# Minibinder variants against an HNH domain-containing protein

The target was an HNH domain-containing protein from Bacillaceae.

Target sequence: MRKVKRPNDLPLDVLLTCISNYQDSYLVKRLKSIGPEVEAVSEIFEDKVKNQRLHTLEPHDNVMSIVTTQEMKNVYNDKFVKKGQPGRDIYDRLLNAPTLNKCPFCGYRVVSTLDHHLPKAKYPTLAVTPTNLIPSCFDCNKTKTAVRPLTPQEETLHPYFDNVEDDLWLKANVIEQFPIVFKYYVDKPDNWDELTFQRVKNHFKVFELGKLFSILAAGELPMRELTLNRIYYKAGSDILRLQLKDYAESVEQVHLNSWQAAMFRALEESEWFIQEYFSHQGKQNA

Starting binder sequence: MDLQLKSYAIALRRLLKRFNEKSPRFEYDPKSVRPSDNYVSYKENGETKSLTKKQLLDLFADF

Predicted starting complex, target first:
């Protein structure tokens, strides 16, 4: 999970901007009247995210019996997301927040949507709250679904408020077979408490990152195999290990926790890969 | 109650800033907003106004 700079947009301003071109004066009055509740619930949401109490934020239907859940969903869909509508510039700014337009959840796919950290169907008061809206790829957004956390451990990481980039937690093992398989997992850094570890494990499971990274590594190794084979036969296994270590360190300078770094560390640490893999293939001088 | 009115005071400060921006007269003082147990107070043209929770929502509905 990669950190994203939180938006400076305020929930009340976003709501008022989105509804600025509505023609139904009665609907507009009702939507404006809940503005204080949108601010209040957004503040509670942020506090609970920061303190791992988000599972205690109860779902609701309708906003104060004044605005329906569907009316709030319509504000998001029709005025915030839709091109040419008053909120679209804010939507685009949120989409473009991640570095290099990469999804903060998987770090691989292109951002294409905003993910509701808490679903708008169960938390309509947060439907247009900027800190509840995380730029995401389609697959991560779809895979997460509309499930709310029921325990602190089930609270997925929040790219605006959580930072797990400074500690090494993403690792892989080589499964000794042909073709090679990489099994990715979360390893607990010494300085993490148990709750942080369980949240990162849950996040890794919810976004199916183990499956994604295993596929990416299985596709990456063949593209490097000729070069690594040449190193093995011409320079020996000790130099092969040093090259894999050097490659891991180079990638780690950009992102400490990447599927590529974990792949190269797994290969470097596999005595079977270092000593036996290329001799079993029988592929020499390729 | 107090917690809810405290949060509503934040919303009122932001609304008063919008009023001042839309109207070129600074008739409202966003920094004067103070929550209490049953109302939120603020200064308008130097005079202290007080709003109940219901009056606050009505202010938002009508601006």
């Amino acid at each position: 999970m990669r950190k994203v700079k939180r938006p400076n947009d305020l929930p009340l301003d976003v709501l008022l901007t989105c509804i600025s071109n509505y023609q139904d004066s009665y609907l507009v009055k009702r939507l404006k009247s809940i503005g204080p509740e949108v601010e209040a619930v957004s503040e509670i949401f942020e506090d609970k995210v920061k303190n791992q109490r988000l599972h205690t934020l109860e779902p609701h239907d309708n906003v104060m019996s004044i605005v329906t859940t569907q009316e709030m969903k319509n504000v998001y869909n029709d005025k915030f997301v839709k091109k040419g509508q008053p909120g679209r510039d804010i939507y685009d700014r949120l989409l473009n927040a991640p570095t290099l337009n990469k999804c903060p959840f998987c770090g691989y796919r292109v951002v294409s949507t905003l993910d509701h950290h808490l679903p708008k169907a169960k938390y309509p008061t947060l439907a247009v709250t900027p800190t509840n809206l995380i730029p995401s790829c389609f697959d991560c957004n779809k895979t997460k679904t509309a499930v709310r956390p029921l325990t602190p451990q089930e609270e997925t990481l929040h790219p605006y408020f959580d930072n797990v980039e400074d500690d090494l937690w993403l690792k892989a093992n080589v499964i000794e077979q042909f073709p090679i398989v990489f099994k990715y997992y979360v390893d607990k850094p010494d300085n993490w408490d148990e709750l942080t570890f369980q949240r990162v494990k849950n996040h890794f499971k919810v976004f199916e990152l183990g499956k994604l990274f295993s596929i990416l590594a299985a596709g990456e190794l063949p593209m490097r195999e000729l070069t690594l084979n040449r190193i093995y036969y011409k320079a020996g296994s000790d130099i092969l290990r040093l090259q894999l270590k050097d490659y891991a360190e180079s990638v780690e300078q950009v992102h400490l926790n990447s599927w590529q770094a974990a792949m190269f560390r797994a290969l470097e640490e596999s005595e079977w890969f270092i000593q036996e893999y290329f001799s079993h293939q029988g592929k020499q001088n390729a | 109650m107090d917690l809810q009115l405290k949060s509503y005071a934040i919303a009122l400060r932001r609304l008063l800033k919008r009023f001042n921006e839309k109207s070129p007269r600074f008739e409202y003082d966003p920094k004067s907003v103070r929550p209490s147990d049953n109302y939120v107070s603020y200064k308008e043209n130097g005079e202290t106004k007080s709003l109940t929770k219901k009056q606050l929502l009505d202010l938002f509905a009508d601006f």

All structures and outcomes described here were computational predictions of the binding interface, not measurements.

## The helix faces around target P36

With A11K, the binder was predicted to bind the target far less tightly than the starting design. A11, in the binder's first helix, had rested against target P36 and E39, whereas the mutant could not be placed reliably on the target. Lysine might in principle have paired with E39, but the space filled by alanine's methyl group was probably too tight for a long, charged side chain.

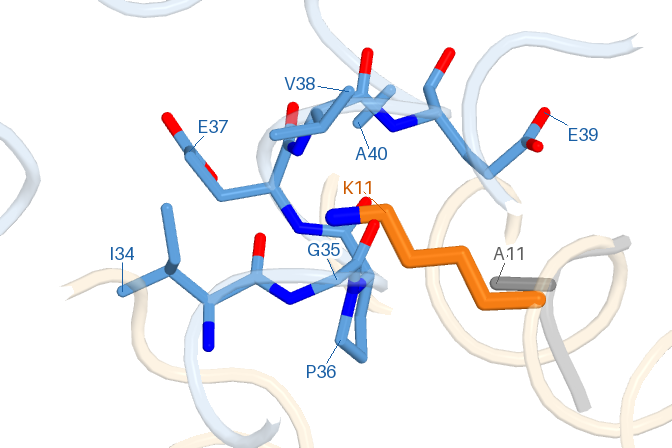
A11K is overlaid on the earlier pose near target P36, E39 and A40, with the old side chain in gray, the new one in orange and target residues in blue. Only one of the repeated predictions is pictured each time, with dashes for its possible hydrogen bonds; only those that persist from model to model count as bonds in the text.

The computed effect of Y8K on binding was a large reduction, and the starting design remained the running best. Y8, also in the binder's first helix, had lain against target P36, E37 and A40 and formed a hydrogen bond with E37. The mutant had no dependable binding orientation. A positive charge near an acidic residue apparently could not replace the broad ring and its hydroxyl.

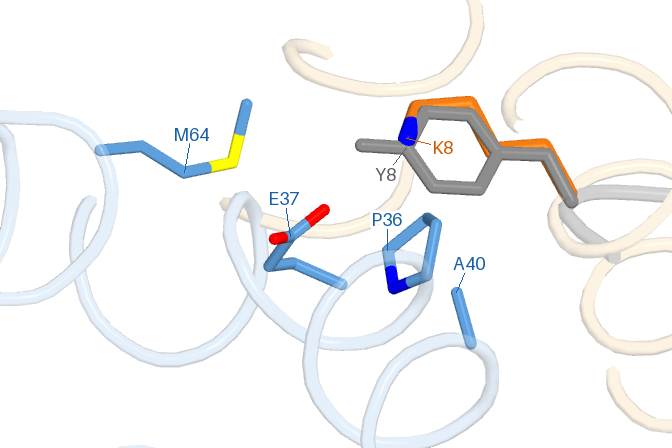
Y8K is overlaid on the earlier pose beside target P36, E37, A40 and M64.

L57S left the design a much weaker binder in the prediction. From the binder's second helix, L57 had made nonpolar contact with target P36 and M64, and with serine the position of the binder became uncertain. The short, polar side chain probably left this greasy patch poorly covered.

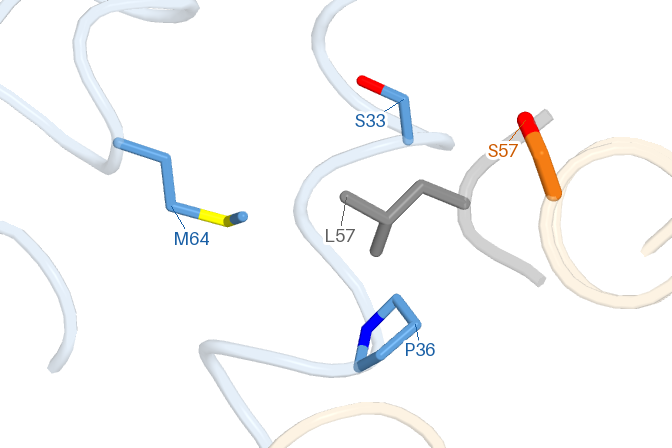
L57S is shown with target S33, P36 and M64.

In the Y8L mutant, modelled recognition of the target was far poorer. No well-defined complex emerged, although leucine kept binder position 8 hydrophobic. Leucine lacks both the flat face that tyrosine offered to target P36 and A40 and the hydroxyl that could reach E37. Together with Y8K, this suggested that neither charge nor hydrophobicity alone was enough here.

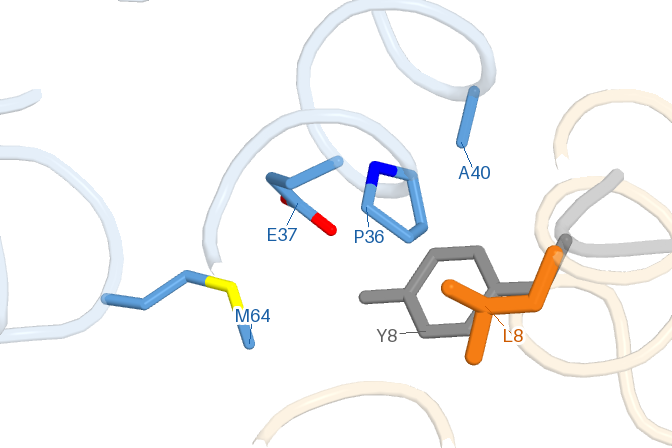
Y8L is overlaid on the earlier pose near target P36, E37, A40 and M64.

With F60Y, the binder was expected to hold the target much less tightly. F60, in the binder's second helix, had nestled against target L12 and P36, and the mutant's placement was unreliable. The swap added only a hydroxyl, which may have been crowded or left without a hydrogen-bond partner in these nonpolar surroundings.

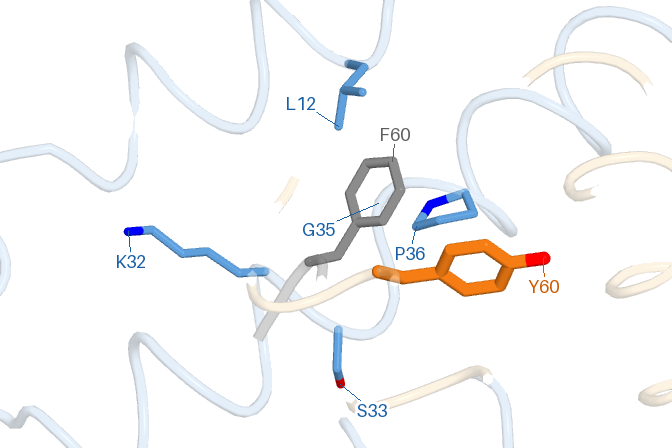
F60Y is shown among target L12, K32, S33, G35 and P36.

The predicted effect of S7G with Y8L, judged against the running best, was a large drop in binding. Binder S7 had touched target A40, next to the contacts made by Y8, and the double mutant gave no trustworthy arrangement. Glycine removes a side chain and tends to loosen helices, but Y8L alone had already been very damaging, so the contribution of S7G could not be separated.

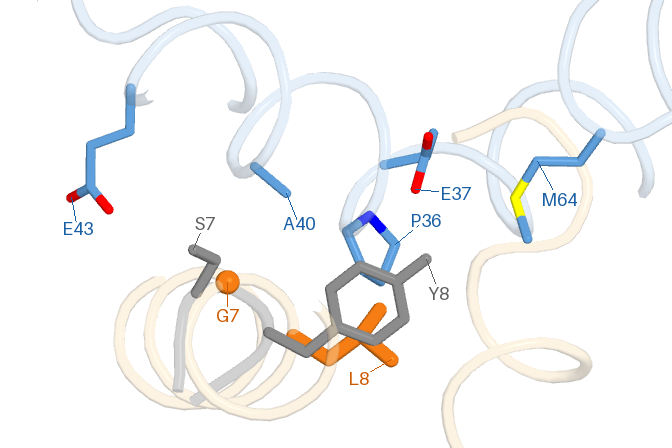
S7G and Y8L are overlaid on the earlier pose near target P36, E37, A40 and E43.

## The contact with target D13, the binder's loop and the helix faces

R18K with Y28F made the design a stronger predicted binder, and this mutant became the running best. In the binder's first helix, K18 kept the salt bridge to target D13 and the contact with target L16 that arginine had made. Lysine thus preserved the chemistry of the site, a positive tip on a nonpolar stem. Binder position 28, in a loop, had no persistent contact with the target as either tyrosine or phenylalanine. Elsewhere, binder L56 came into contact with target P36. A small adjustment in fit may have helped, but neither swap was tested alone, so neither could be credited.

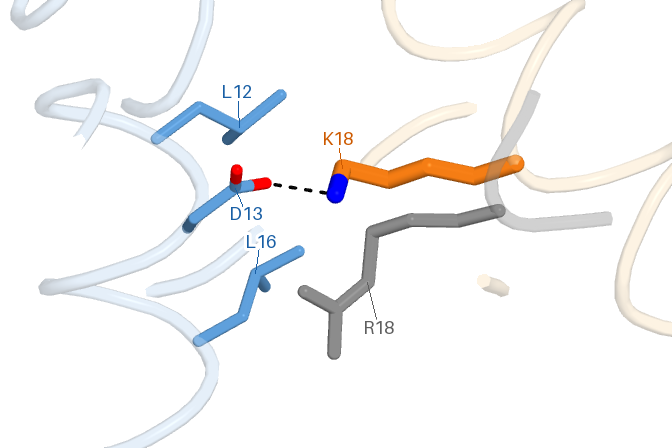
R18K is shown with target L12, D13 and L16.

In the D29S mutant, computed recognition of the target was much poorer than in the new running best. Binder D29 lay in a loop and had not engaged the target consistently, yet its replacement left the binding orientation unresolved. The contacts did not explain this. Aspartate often stabilizes turns through hydrogen bonds to nearby backbone, so an effect on the binder's own shape was possible.

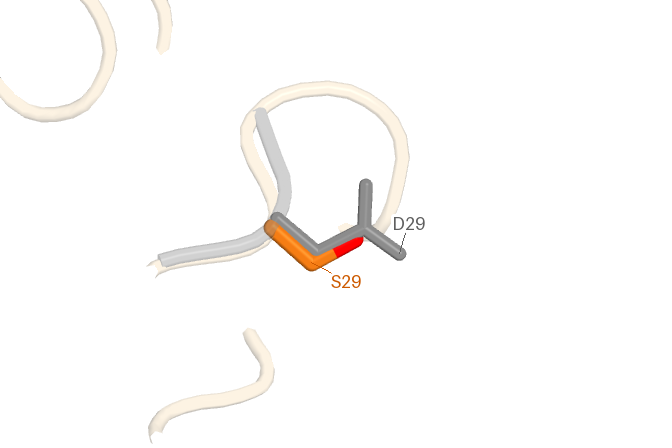
D29S is overlaid on the earlier pose, with no target residue close enough to be drawn.

With Y8F and L57F together, the modelled binder bound far less tightly. In the running best, binder Y8 had contacted target P36, E37 and A40, and binder L57 had contacted target S33 and P36. The mutant could not be positioned with any certainty. Y8F removed the hydroxyl available for hydrogen bonding to E37, while L57F put a larger, rigid ring beside P36. Either swap, or both, could have caused the loss.

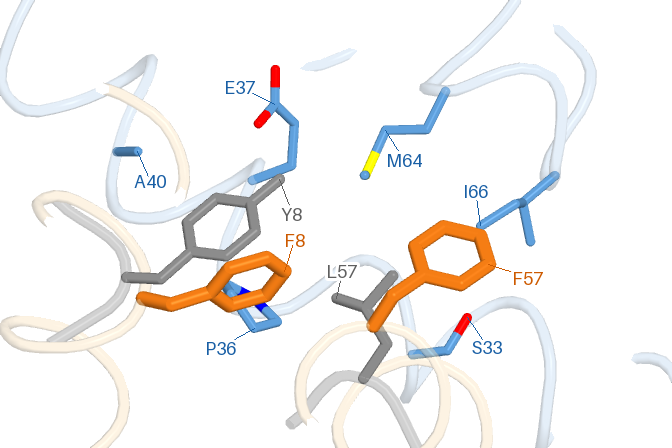
Y8F and L57F are overlaid on the earlier pose near target S33, P36, E37, A40 and M64.

The predicted effect of L59M on binding was an improvement, and the swap joined R18K and Y28F in the running best. Position 59 lay in the binder's second helix, but neither leucine nor methionine there touched the target consistently. The only contact change noted was a loss, between binder I10 and target E43, which did not account for the gain. The more flexible methionine may have altered how the helix settled against the rest of the binder.

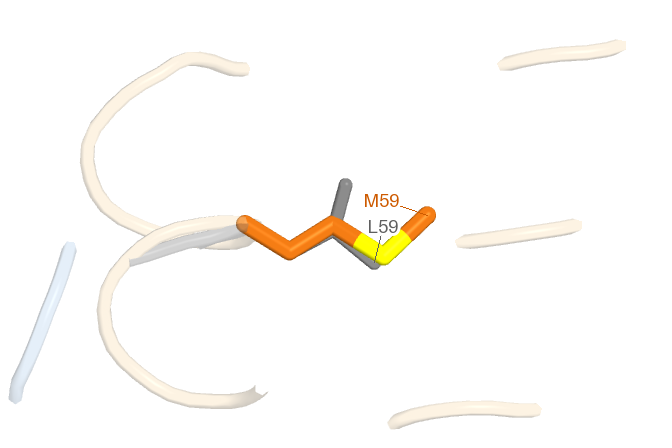
L59M is shown with no target residue near enough to appear.

## Binder F19 and the loop around S32

F19K with S32A left the design a far weaker binder by prediction, and the pair was not kept. Neither binder position, 19 in the first helix or 32 in a loop, held a lasting contact with the target before or after the swaps. The start of the first helix nevertheless rearranged its contacts. Binder Q4 and Y8 lost their hydrogen bonds to target E37, and binder S7 left target A40. Q4 and Y8 instead met target M64, and Y8 formed a hydrogen bond with the backbone of target S33. These new contacts apparently did not compensate, and the effect seemed to be transmitted through the binder's fold.

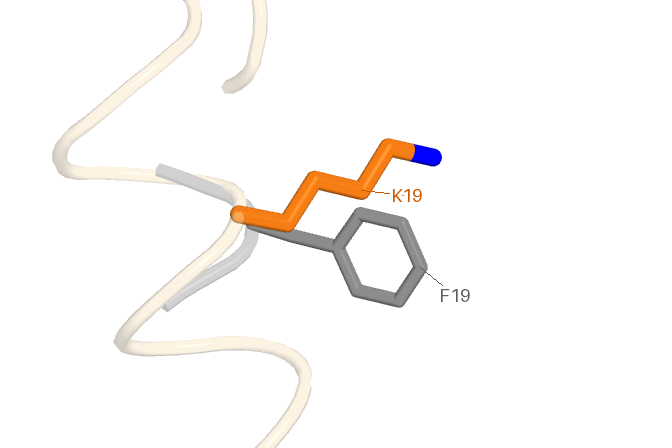
F19K is shown with the old binder overlaid on the new pose and no target residue within drawing distance.

In the mutant carrying S32A alone, predicted recognition was also far poorer. Binder S32 had no regular partner on the target, but with alanine the complex was no longer well defined. No direct contact explained the loss. The serine hydroxyl may have helped to hold the loop in shape.

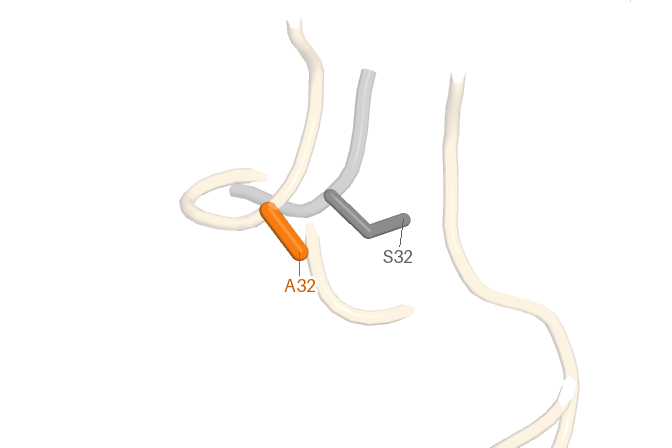
S32A is shown with no target residue close enough to be drawn.

With D29S, now tested on the running best that included L59M, the binder was again computed to bind much less tightly. This time the model did place the binder, and S29 stayed clear of the target, as D29 had. The contacts again offered no explanation, although a large loss in both backgrounds was consistent with a structural role for this aspartate.

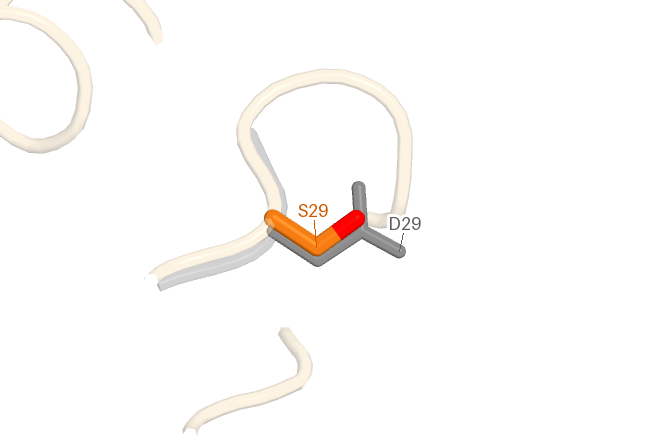
D29S is shown with no target residue in range.

## The two helices and the binder's N-terminus

The modelled effect of R14N on binding, judged against the running best, was a large reduction. R14, in the binder's first helix, had formed a salt bridge with target E39 and lain along target L10 and E39. The shorter, neutral asparagine kept none of these contacts, and the binder shifted. Binder Y8 moved from target E37 to target M64 and the backbone of S33, binder Q4 also met M64, and binder S7 lost target A40. Arginine's reach and charge had probably anchored the helix in position.

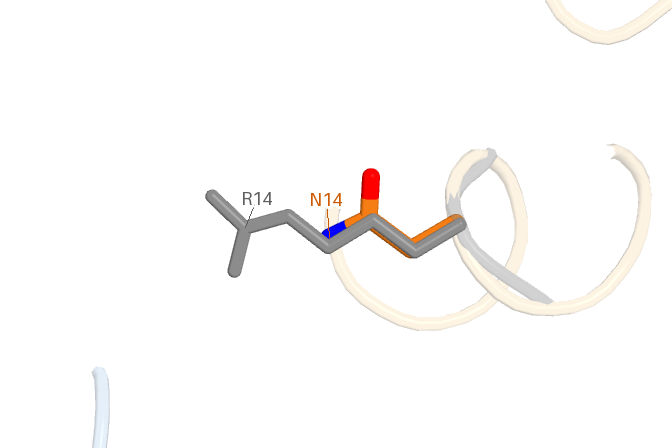
R14N is shown with the old binder overlaid on the new pose and no target residue near enough to be drawn.

A61D left the design a much weaker predicted binder. A61, in the binder's second helix, had sat against target K29 and S33, and the mutant had no reliable placement. The nearby lysine might have suited an acid, but this close contact probably offered too little room or water for a carboxylate. The result resembled A11K, where a charged residue had also replaced an interface alanine.

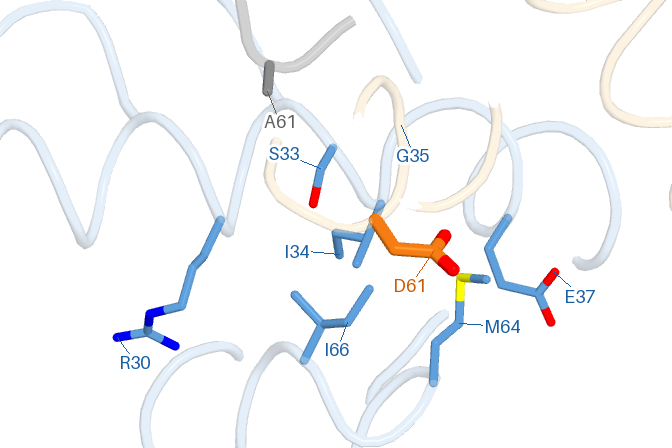
A61D is overlaid on the earlier pose near target R30, S33, I34 and G35.

In the mutant carrying F19K alone, computed recognition of the target was much poorer. Binder position 19 still had no sustained contact with the target, while binder L56 lost its contact with target P36. Each half of the earlier F19K and S32A pair was therefore damaging by itself. F19 may have supported the binder's hydrophobic core, where a charge would be costly, but the interface contacts alone did not explain so large a loss.

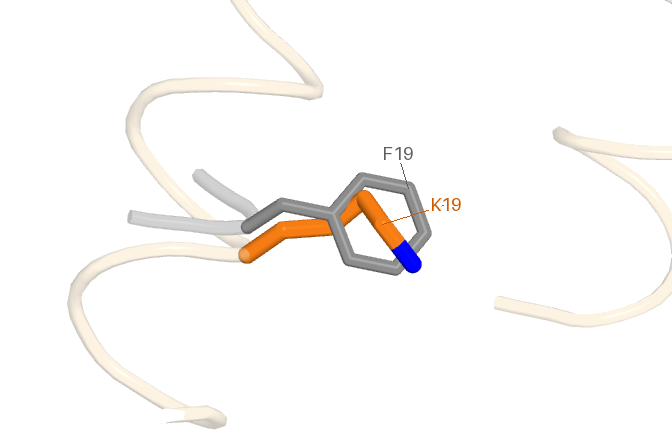
F19K is shown with no target residue close enough to appear.

With Q4E, the binder was predicted to bind the target more tightly, and this mutant became the running best. Q4, in the loop preceding the binder's first helix, had formed a hydrogen bond with target E37, whereas E4 made no stable contact. Binder L3 instead settled against target E37 and I44, and binder F60 gained contact with target G35. Binder S7 and L56 lost their contacts with target A40 and P36, respectively. Repulsion between the glutamates may have turned E4 away and brought L3 onto the target, exchanging an exposed hydrogen bond for more useful nonpolar contact.

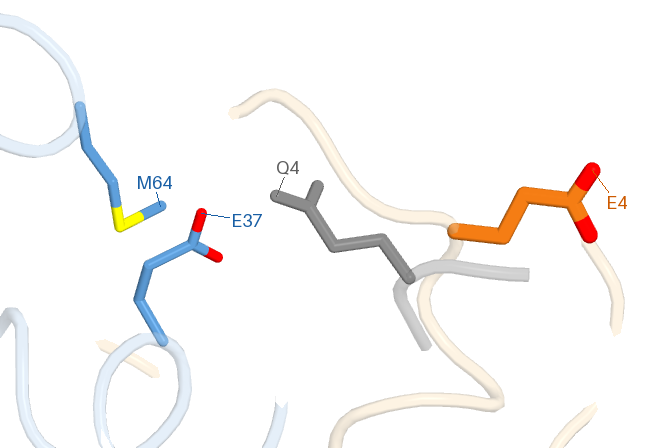
Q4E is shown with target E37 and M64.

## The complete interface

The best design overall carried Q4E, R18K, Y28F and L59M. It was predicted to bind far better than the starting design, and its interface was modelled with confidence.

Final binder sequence: MDLELKSYAIALRRLLKKFNEKSPRFEFDPKSVRPSDNYVSYKENGETKSLTKKQLLDMFADF

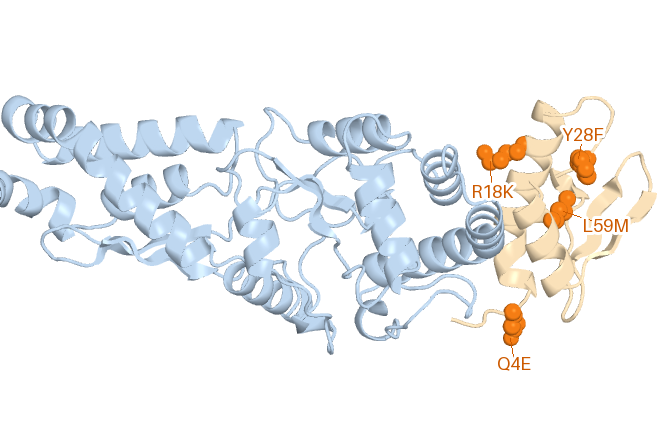
The final complex is shown with the target in pale blue, the binder in pale orange and the side chains that differ from the start as orange spheres.

The predictions favored a close, largely nonpolar fit around target P36, supplied by binder Y8, A11, L57 and F60. Position 8 did best as tyrosine, offering a ring to target P36 and A40 and a hydrogen bond to E37. Position 57 favored leucine against target S33, P36 and M64, and position 60 an aromatic ring without a hydroxyl against target L12, G35 and P36. Small, uncharged alanine was preferred at binder positions 11 and 61.

Around this center, the predictions favored long, positive side chains, with binder R14 paired to target E39 and binder K18 to target D13. At the termini, binder L3 covered target I44, binder D62 formed a salt bridge with target K29, and binder F63 touched target L16 and made a backbone hydrogen bond to target K32, although these binder positions were never varied. Glutamate was favored over glutamine at binder position 4, while F28 and M59 were retained without contacting the target.

The predictions argued against charging the interface alanines, replacing Y8, making positions 57 or 60 more polar, and exchanging R14 for a short, neutral residue. They also favored keeping binder F19, D29 and S32, which stayed off the target but may have held the contacting helices in place.